Target, a bacterial toxin: MNRFRLSPEAVQDITAIWTYIAQDNVSMARRVRLELLAVCRRLSQNPGIGHRREDLTDKPVRFFPVYSYLIIYNPDTEPLEIVRVLHGSQNIPRLLE

Starting binder, a nanobody: EVQLLESGGGEVQPGGSLRLSCAASGFFLMLFDMSWYRQAPGKQREWVSTILFDSKTKYAESVKGRFTISRDNAKNTLYLQMSSLRAEDTAVYYCAKAKDVGSDDYREEDYDYWGQGTLVTVKP

Predicted structure:
């Protein structure tokens, strides 16, 4: 169990993060992208290390922080489904509806 | 819409070199694992090479040391640099996008998009 699948929304999330950072700092954009994807692989190997946030959502997802972002994933999926990658300042409950 | 378009095929003498390109549209190539496959006449399609999301590369034993997979994220293009070409390298070459990321499994059913192929002919 060492693979993950990015949902269409997660692809859009990571693409937006890349585009935003790369406008000013391509080296940082590369580092953030690689770290986000490396953590996704780590979560696929050990899905239980993230935290549930029942105050934010009733969906069967866990949260794991990377920099100022949260990787939101369904721990009970194979391949591991990455549902969203959102900035901690965003309206998480609304974006998960 | 996801599309993959191979180019760069042609005729070459034994020992020669070619560079294949696979232009991707509709997705960021850098977020996924990408592979080259080839199919010789009358044979099953076979795996050639994979570049993973973290840029680690893998090669079939028959091409190791002769072929180099790479990508240019700014151009959203995958490459296969082929050198020391032999008659057995004659095939239609396809690029493919994996639907999952980080897999050690490069079976054909794990790819959700394929290009139309580009022909490489190595003269006898």
């Amino acid at each position: 169990m060492n693979r993950f699948r990015l949902s269409p929304e997660a692809v859009q999330d990571i693409t937006a993060i890349w585009t935003y950072i790369a406008q000013d700092n391509v080296s940082m954009a590369r580092r953030v992208r690689l770290e986000l994807l490396a953590v996704c692989r780590r979560l696929s190997q050990n899905p239980g290390i993230g935290h549930r946030r029942e105050d934010l959502t009733d969906k069967p997802v866990r949260f794991f922080p990377v920099y100022s972002y949260l990787i939101i994933y369904n721990p009970d999926t194979e391949p591991l489904e990455i549902v969203r990658v959102l900035h901690g300042s965003q309206n998480i409950p609304r974006l998960l509806e | 819409e996801v599309q993959l378009l191979e180019s760069g095929g042609g005729e070459v003498q034994p020992g020669g070199s070619l560079r294949l390109s696979c232009a991707a549209s509709g997705f960021f190539l850098m977020l996924f694992d990408m592979s080259w496959y080839r199919q010789a006449p009358g044979k099953q399609r076979e795996w050639v090479s994979t570049i993973l999301f973290d840029s680690k590369t893998k090669y079939a034993e028959s091409v190791k040391g002769r072929f180099t997979i790479s990508r240019d994220n700014a151009k959203n293009t995958l490459y296969l640099q082929m050198s020391s070409l032999r008659a057995e390298d004659t095939a239609v070459y396809y690029c493919a996008k994996a639907k999952d990321v980080g897999s050690d499994d490069y079976r054909e059913e794990d790819y959700d998009y394929w290009g139309q192929g580009t022909l490489v002919t190595v003269k006898p």

The site on the toxin combines a helical face (V11, I14, T15, W18, R30, R33, L34, L37, R41), a strand from R3 to L6, and loop residues N2 and P79. Numbering is sequential along each chain, with no antibody scheme. All structures and effects on binding here are computed estimates that no experiment has checked. Each design makes substitutions in the best binder so far, the incumbent.

Q: Binder D100, in CDR3, forms salt bridges with target R3 and R5 and lies against P79. In CDR2, K56 sits near target R41, while L52 and S55 make no lasting contact. What do L52Q, S55D, K56S and D100R do together?

A: The design ranks far worse, and the model cannot place it reliably. An arginine facing two target arginines may be repelled, though the other substitutions could contribute.

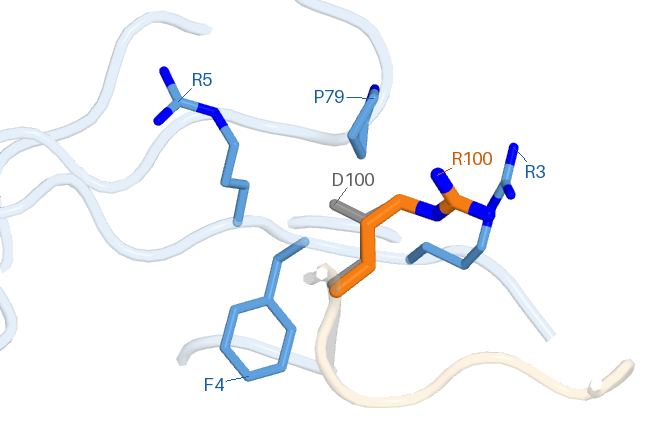
D100R beside target R3, R5 and P79, with the old side chain gray, the new one orange and the target blue. Here and below, any dashes link polar atoms that lie close in one sampled model; the text goes by what most predictions agree on, which may be fewer bonds.

Q: Binder M30 touches target W18 and R33, V101 pairs backbones with target F4, and D100 has its two salt bridges. How do M30L, D100E and V101I fare?

A: The predicted effect is negative. I101 reaches target L6, but L30 loses target W18 and E100 bridges only to target R3. The losses apparently outweigh the gain.

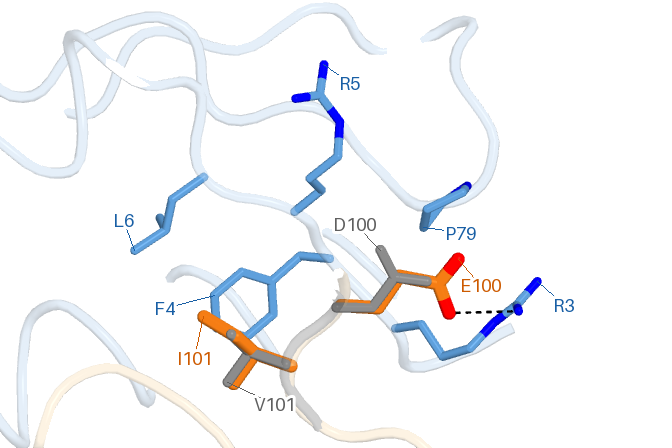
D100E and V101I with target R3 to L6 and P79.

Q: What about D100E alone, lengthening the acid that bridges target R3 and R5?

A: The design is much less likely to bind, by the model, and has no dependable pose. Since charge is unchanged, geometry seems to matter here.

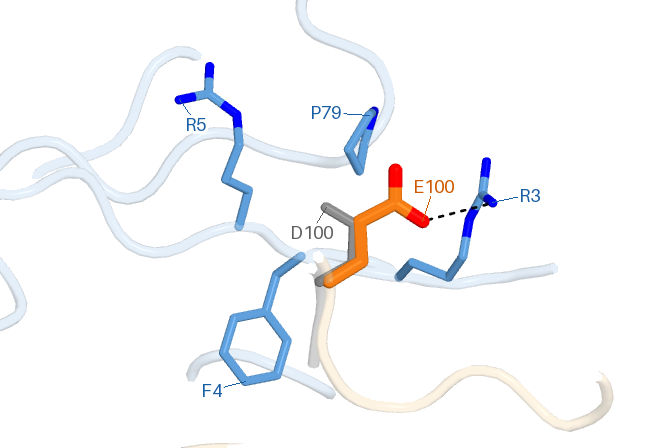
D100E near target R3, R5 and P79.

Q: Binder F53, in CDR2, rests on target L37 and R41. What follows from F53E?

A: It is predicted to be harmful, and the placement becomes uncertain. Glutamate could pair with R41, but is probably a poor cover for nonpolar L37.

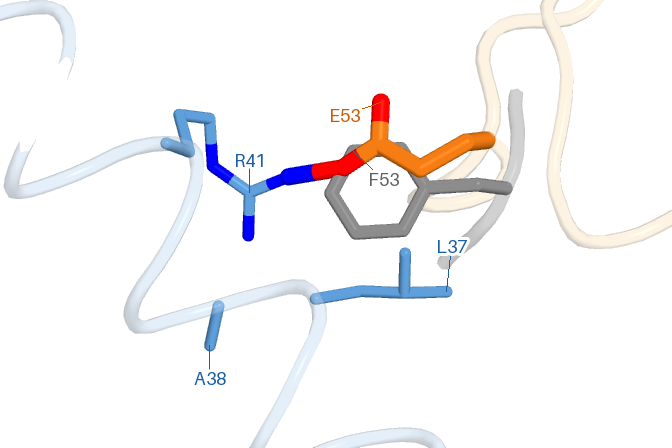
F53E with target L37, A38 and R41.

Q: D100Y replaces the acid paired with target R3 and R5 with a neutral ring. What is the effect?

A: The design is predicted to bind more tightly and becomes the incumbent. Y100 lies against target R3, R5 and P79. Aromatic rings pack well with arginine and proline, which may more than repay the lost salt bridges.

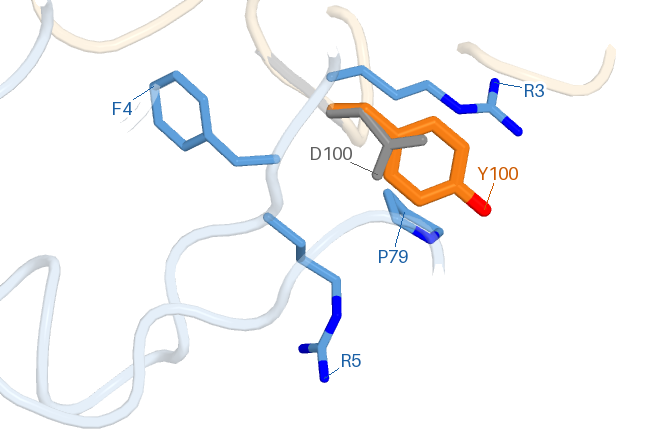
D100Y beside target R3, R5 and P79.

Q: Binder F28, in CDR1, contacts target T15 and W18, Y100 covers target R3, R5 and P79, and G102 grazes target N2, R3 and R41. What do F28H, Y100D and G102Y do?

A: The predicted effect is strongly negative, with no settled pose. Undoing Y100 probably costs something, and tyrosine may not fit at 102, but the effects cannot be separated.

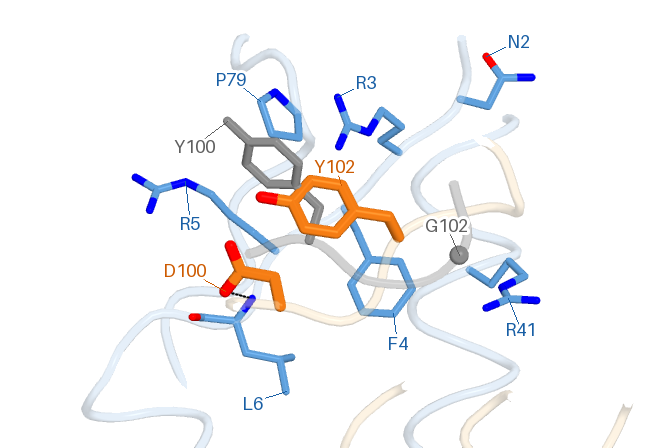
Y100D and G102Y with target N2 to L6, R41 and P79.

Q: Binder V101 touches target F4 and hydrogen-bonds to its backbone. How does V101I fare alone?

A: It is predicted to be helpful and is carried forward. I101 keeps the backbone pairing and extends to target L6. The added nonpolar contact may explain the gain, although binder R107 now approaches target R3, a like charge.

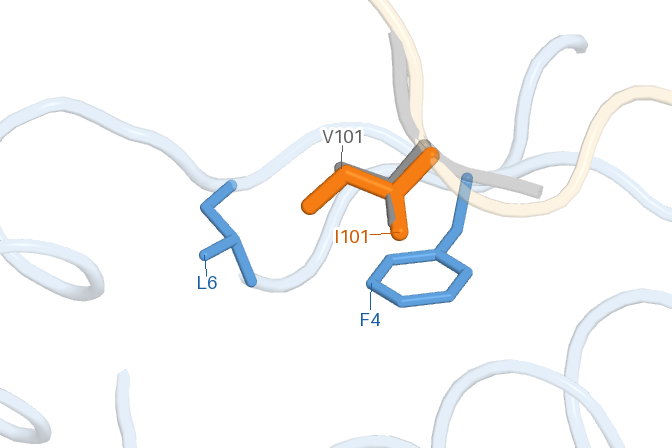
V101I with target F4 and L6.

Q: Binder F28 lies on target T15 and W18, F53 covers target L37, A38 and R41, and S55 has no regular partner. What comes of F28P, F53Y and S55D?

A: The design ranks better and takes over as incumbent. P28 meets target V11, Y53 touches target L37 and makes a backbone hydrogen bond with R33, and D55 forms a salt bridge with target R30. Binder L31 gains target L6, V11 and I14, while binder R107 leaves target R3. Nonpolar packing and charge pairing both plausibly help, but no single substitution can be credited.

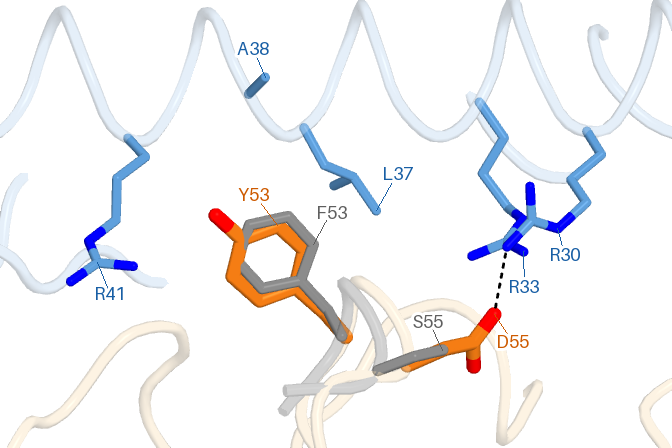
F53Y and S55D with target R30, R33, L37 and R41.

Q: Binder L31 now nestles among target L6, V11, I14 and R33, Y100 covers target R3, R5 and P79, and G102 has a backbone hydrogen bond with target R41. What about L31R, Y100F and G102P?

A: Binding is predicted to be far weaker, and no reliable pose emerges. Possible causes include a charge in the nonpolar patch and proline's constraint on the CDR3 backbone.

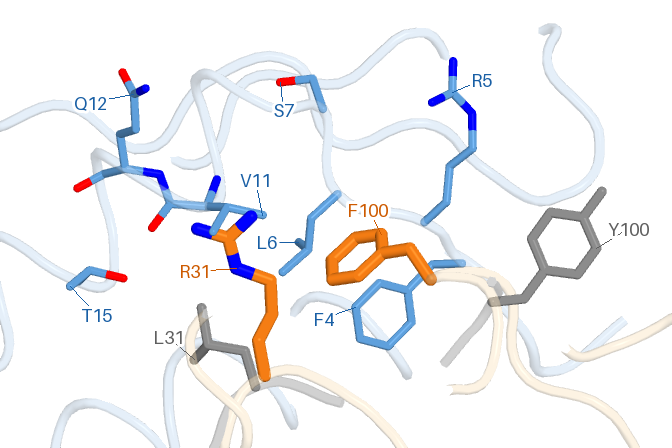
L31R and Y100F, laid onto the earlier design's pose, near target F4, R5, L6 and V11.

Q: Binder D55 pairs with target R30. What does D55W do?

A: The design ranks worse. W55 contacts target R30 and L34, but the salt bridge goes, as does binder Y53's backbone bond with target R33. Charge seems more useful here than bulk.

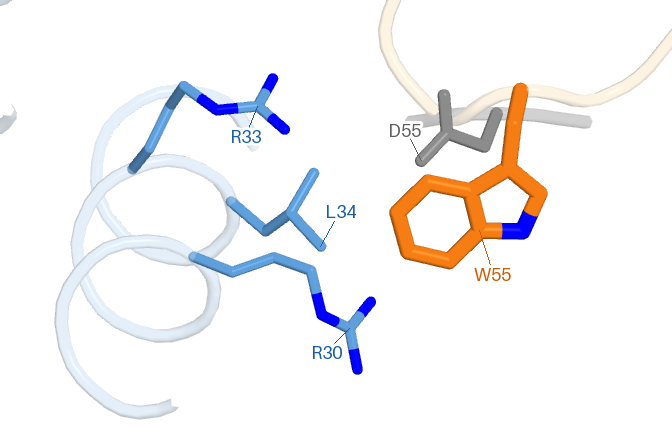
D55W with target R30, R33 and L34.

Q: Binder L31 occupies the nonpolar patch, while Y53, Y100 and G102 meet target L37, R3 and R41 respectively, among other contacts. How do L31D, Y53R, Y100H and G102V fare?

A: They are predicted to be very harmful, leaving the pose unresolved. Burying aspartate at 31 is a plausible cost, though any of the four could matter.

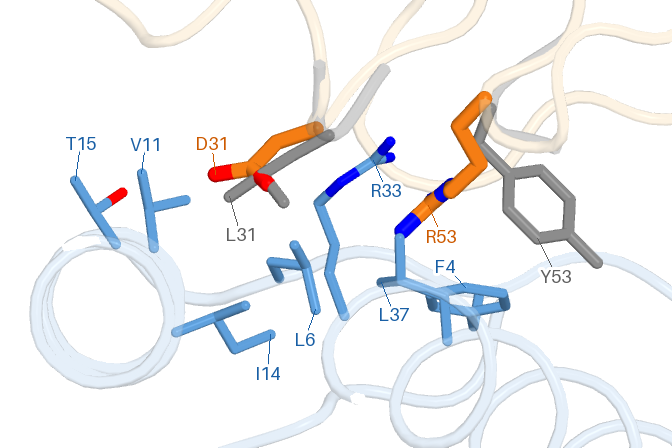
Y53R and L31D, laid onto the earlier design's pose, near target L6, V11, I14, R33 and L37.

Q: Binder F32 touches target V11, Y53 meets target R33 and L37, G102 bonds to target R41, and S103 brushes target R3. What results from F32G, Y53R, G102A and S103E?

A: The design is less likely to bind, by the model. E103 gains a salt bridge with target R41, and Y100 a hydrogen bond with target R3. However, G32 loses contact, A102 lacks the backbone bond, I101 leaves target L6, and R53 puts positive charge near target R41. These costs presumably dominate.

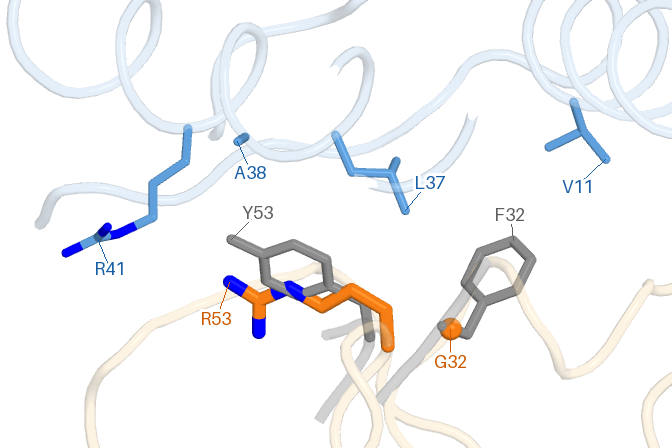
Y53R and F32G with target V11, L37 and R41.

Q: Binder I101 touches target F4 and L6, while L52, K56 and E108 have no stable partners. What do L52N, K56S, I101V and E108P do?

A: The predicted effect is positive, and all four pass into the incumbent. V101 keeps its pairing with target F4 but loses L6, and the other three still make no consistent contact. The contacts do not explain the gain, and it does not show that valine itself beats isoleucine.

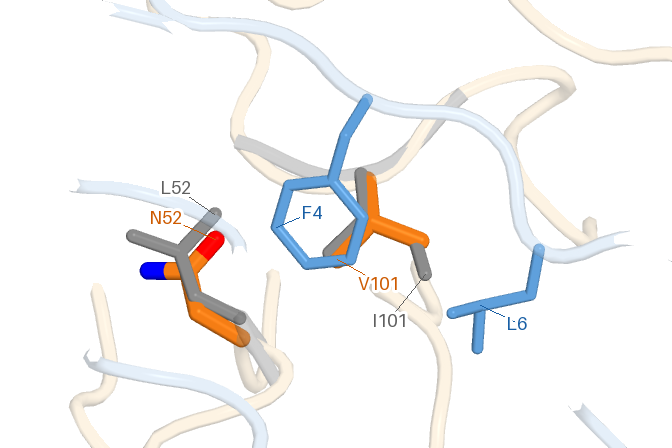
I101V and L52N, with target F4 and L6.

Q: In this incumbent, Y53 hydrogen-bonds to target R41 besides contacting R33 and L37. What is the effect of Y53I?

A: The design is predicted to bind much more weakly. I53 keeps the R33 and L37 contacts but not the bond to R41, suggesting that tyrosine's ring and hydroxyl offer more than nonpolar contact alone.

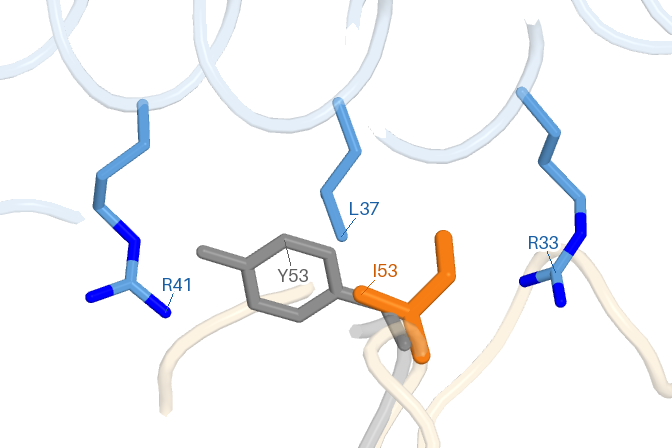
Y53I with target R33, L37 and R41.

Q: Binder Y100 covers target R3, R5 and P79, V101 pairs with target F4, and S103 touches target R3. What about Y100E, V101F and S103V?

A: The design ranks far worse. E100 bridges to target R3 and F101 reaches target L6, but the tyrosine's packing is gone and V103 hardly meets R3. Binder L31, Y53 and D55 lose contacts with target L6, R41 and R33 respectively, hinting that the whole interface shifts.

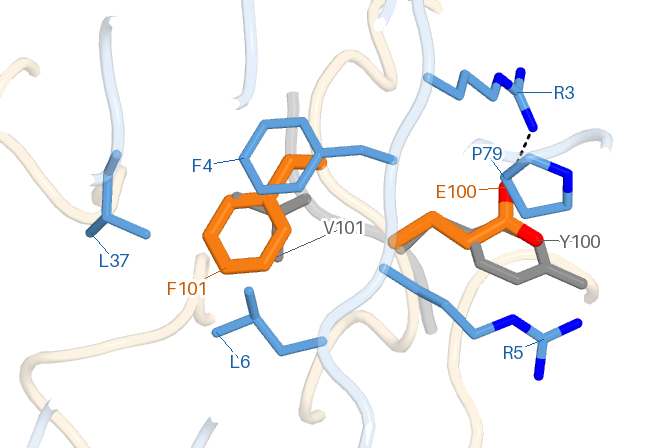
V101F and Y100E with target R3 to L6, L37 and P79.

Q: Binder M30 rests on target W18 and R33, L31 fills the nonpolar patch, and Y100 and S103 both contact target R3. How do M30R, L31V, Y100R and S103A fare?

A: By the model, binding is far less likely, and no trustworthy pose is found. Both new arginines replace residues that touch target arginines, so repulsion is a reasonable suspect.

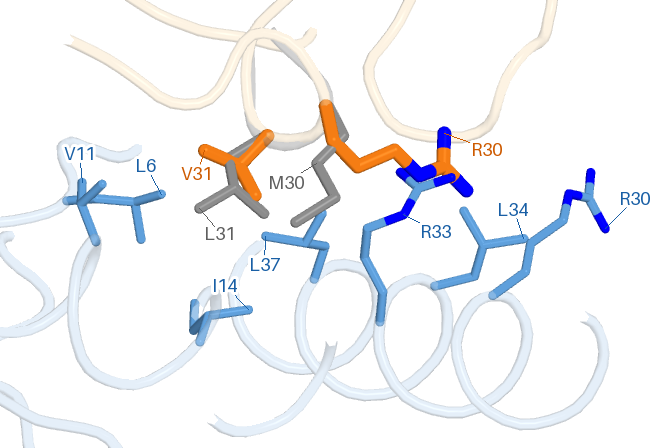
L31V and M30R, laid onto the earlier design's pose, near target L6, V11, I14, R30 and R33.

Q: Binder G102 makes a backbone hydrogen bond with target R41. What does G102W do?

A: The predicted effect is strongly negative. W102 lies against R41 without that bond. Although binder V101 gains target L6, binder Y53, D55 and Y100 lose contacts with target R41, R33 and R5 respectively. The large ring probably displaces its neighbors.

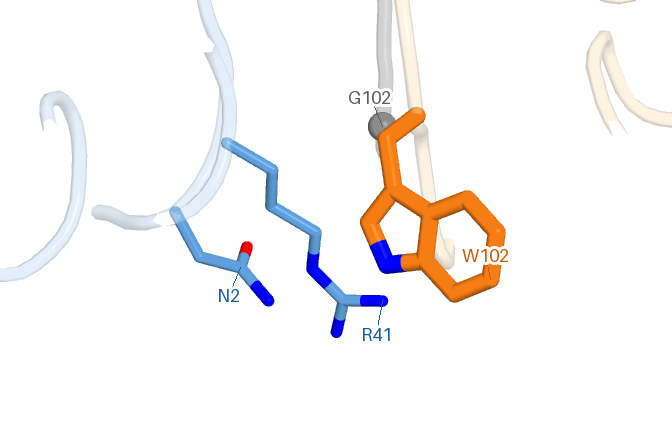
G102W with target N2 and R41.

Q: Binder P28 touches target V11, S103 touches target R3, and D104 hydrogen-bonds to target N2 and forms a salt bridge with R41. What comes of P28I, S103R and D104S?

A: The set is predicted to be very harmful. I28 moves to target T15, R103 sits against target R3, S104 loses both partners, and Y53 loses its bond with target R41. Adding a base and removing an acid among arginines likely contributes.

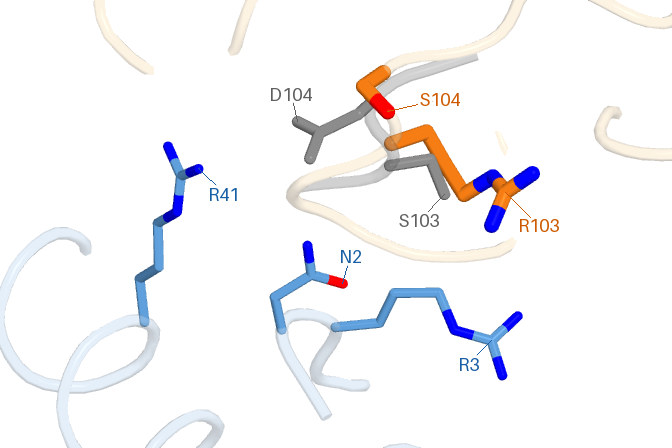
S103R and D104S with target N2, R3 and R41.

The best design overall is the last incumbent: EVQLLESGGGEVQPGGSLRLSCAASGFPLMLFDMSWYRQAPGKQREWVSTINYDDSTKYAESVKGRFTISRDNAKNTLYLQMSSLRAEDTAVYYCAKAKYVGSDDYRPEDYDYWGQGTLVTVKP

It carries F28P, L52N, F53Y, S55D, K56S, D100Y and E108P, ranks far better than the start, and has a confidently predicted interface.

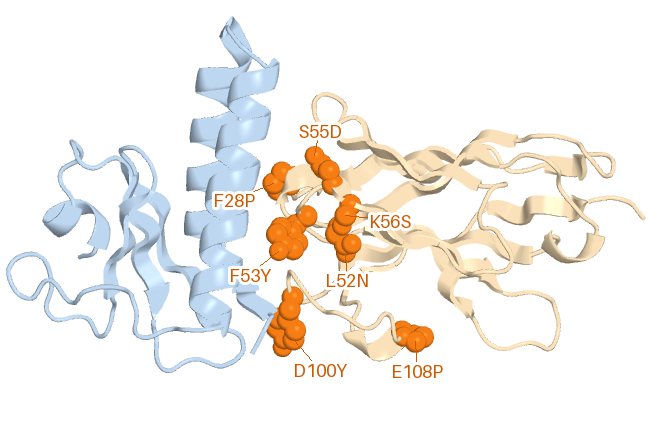
The final complex, with the target pale blue, the binder pale orange and the side chains that differ from the start as orange spheres.

The predictions favor a binder that covers this toxin's nonpolar patches and gives its arginines suitable partners. In CDR1, that means nonpolar side chains: M30 on target W18 and R33, L31 among target L6, V11 and I14, and P28 and F32 on target V11. In CDR2, it means tyrosine at 53 for target L37 and R41, and aspartate at 55 for target R30 and R33. In CDR3, they favor tyrosine at 100 against target R3, R5 and P79, valine or isoleucine at 101 pairing backbones with target F4, and glycine at 102 and aspartate at 104 for target R41.

They disfavor bulk at 102 and, on the evidence of combined substitutions only, charge at 31 and added arginines at the interface. Yet an arginine-rich site does not welcome acids everywhere: glutamate is predicted to be harmful at both 53 and 100, where an aromatic ring serves better.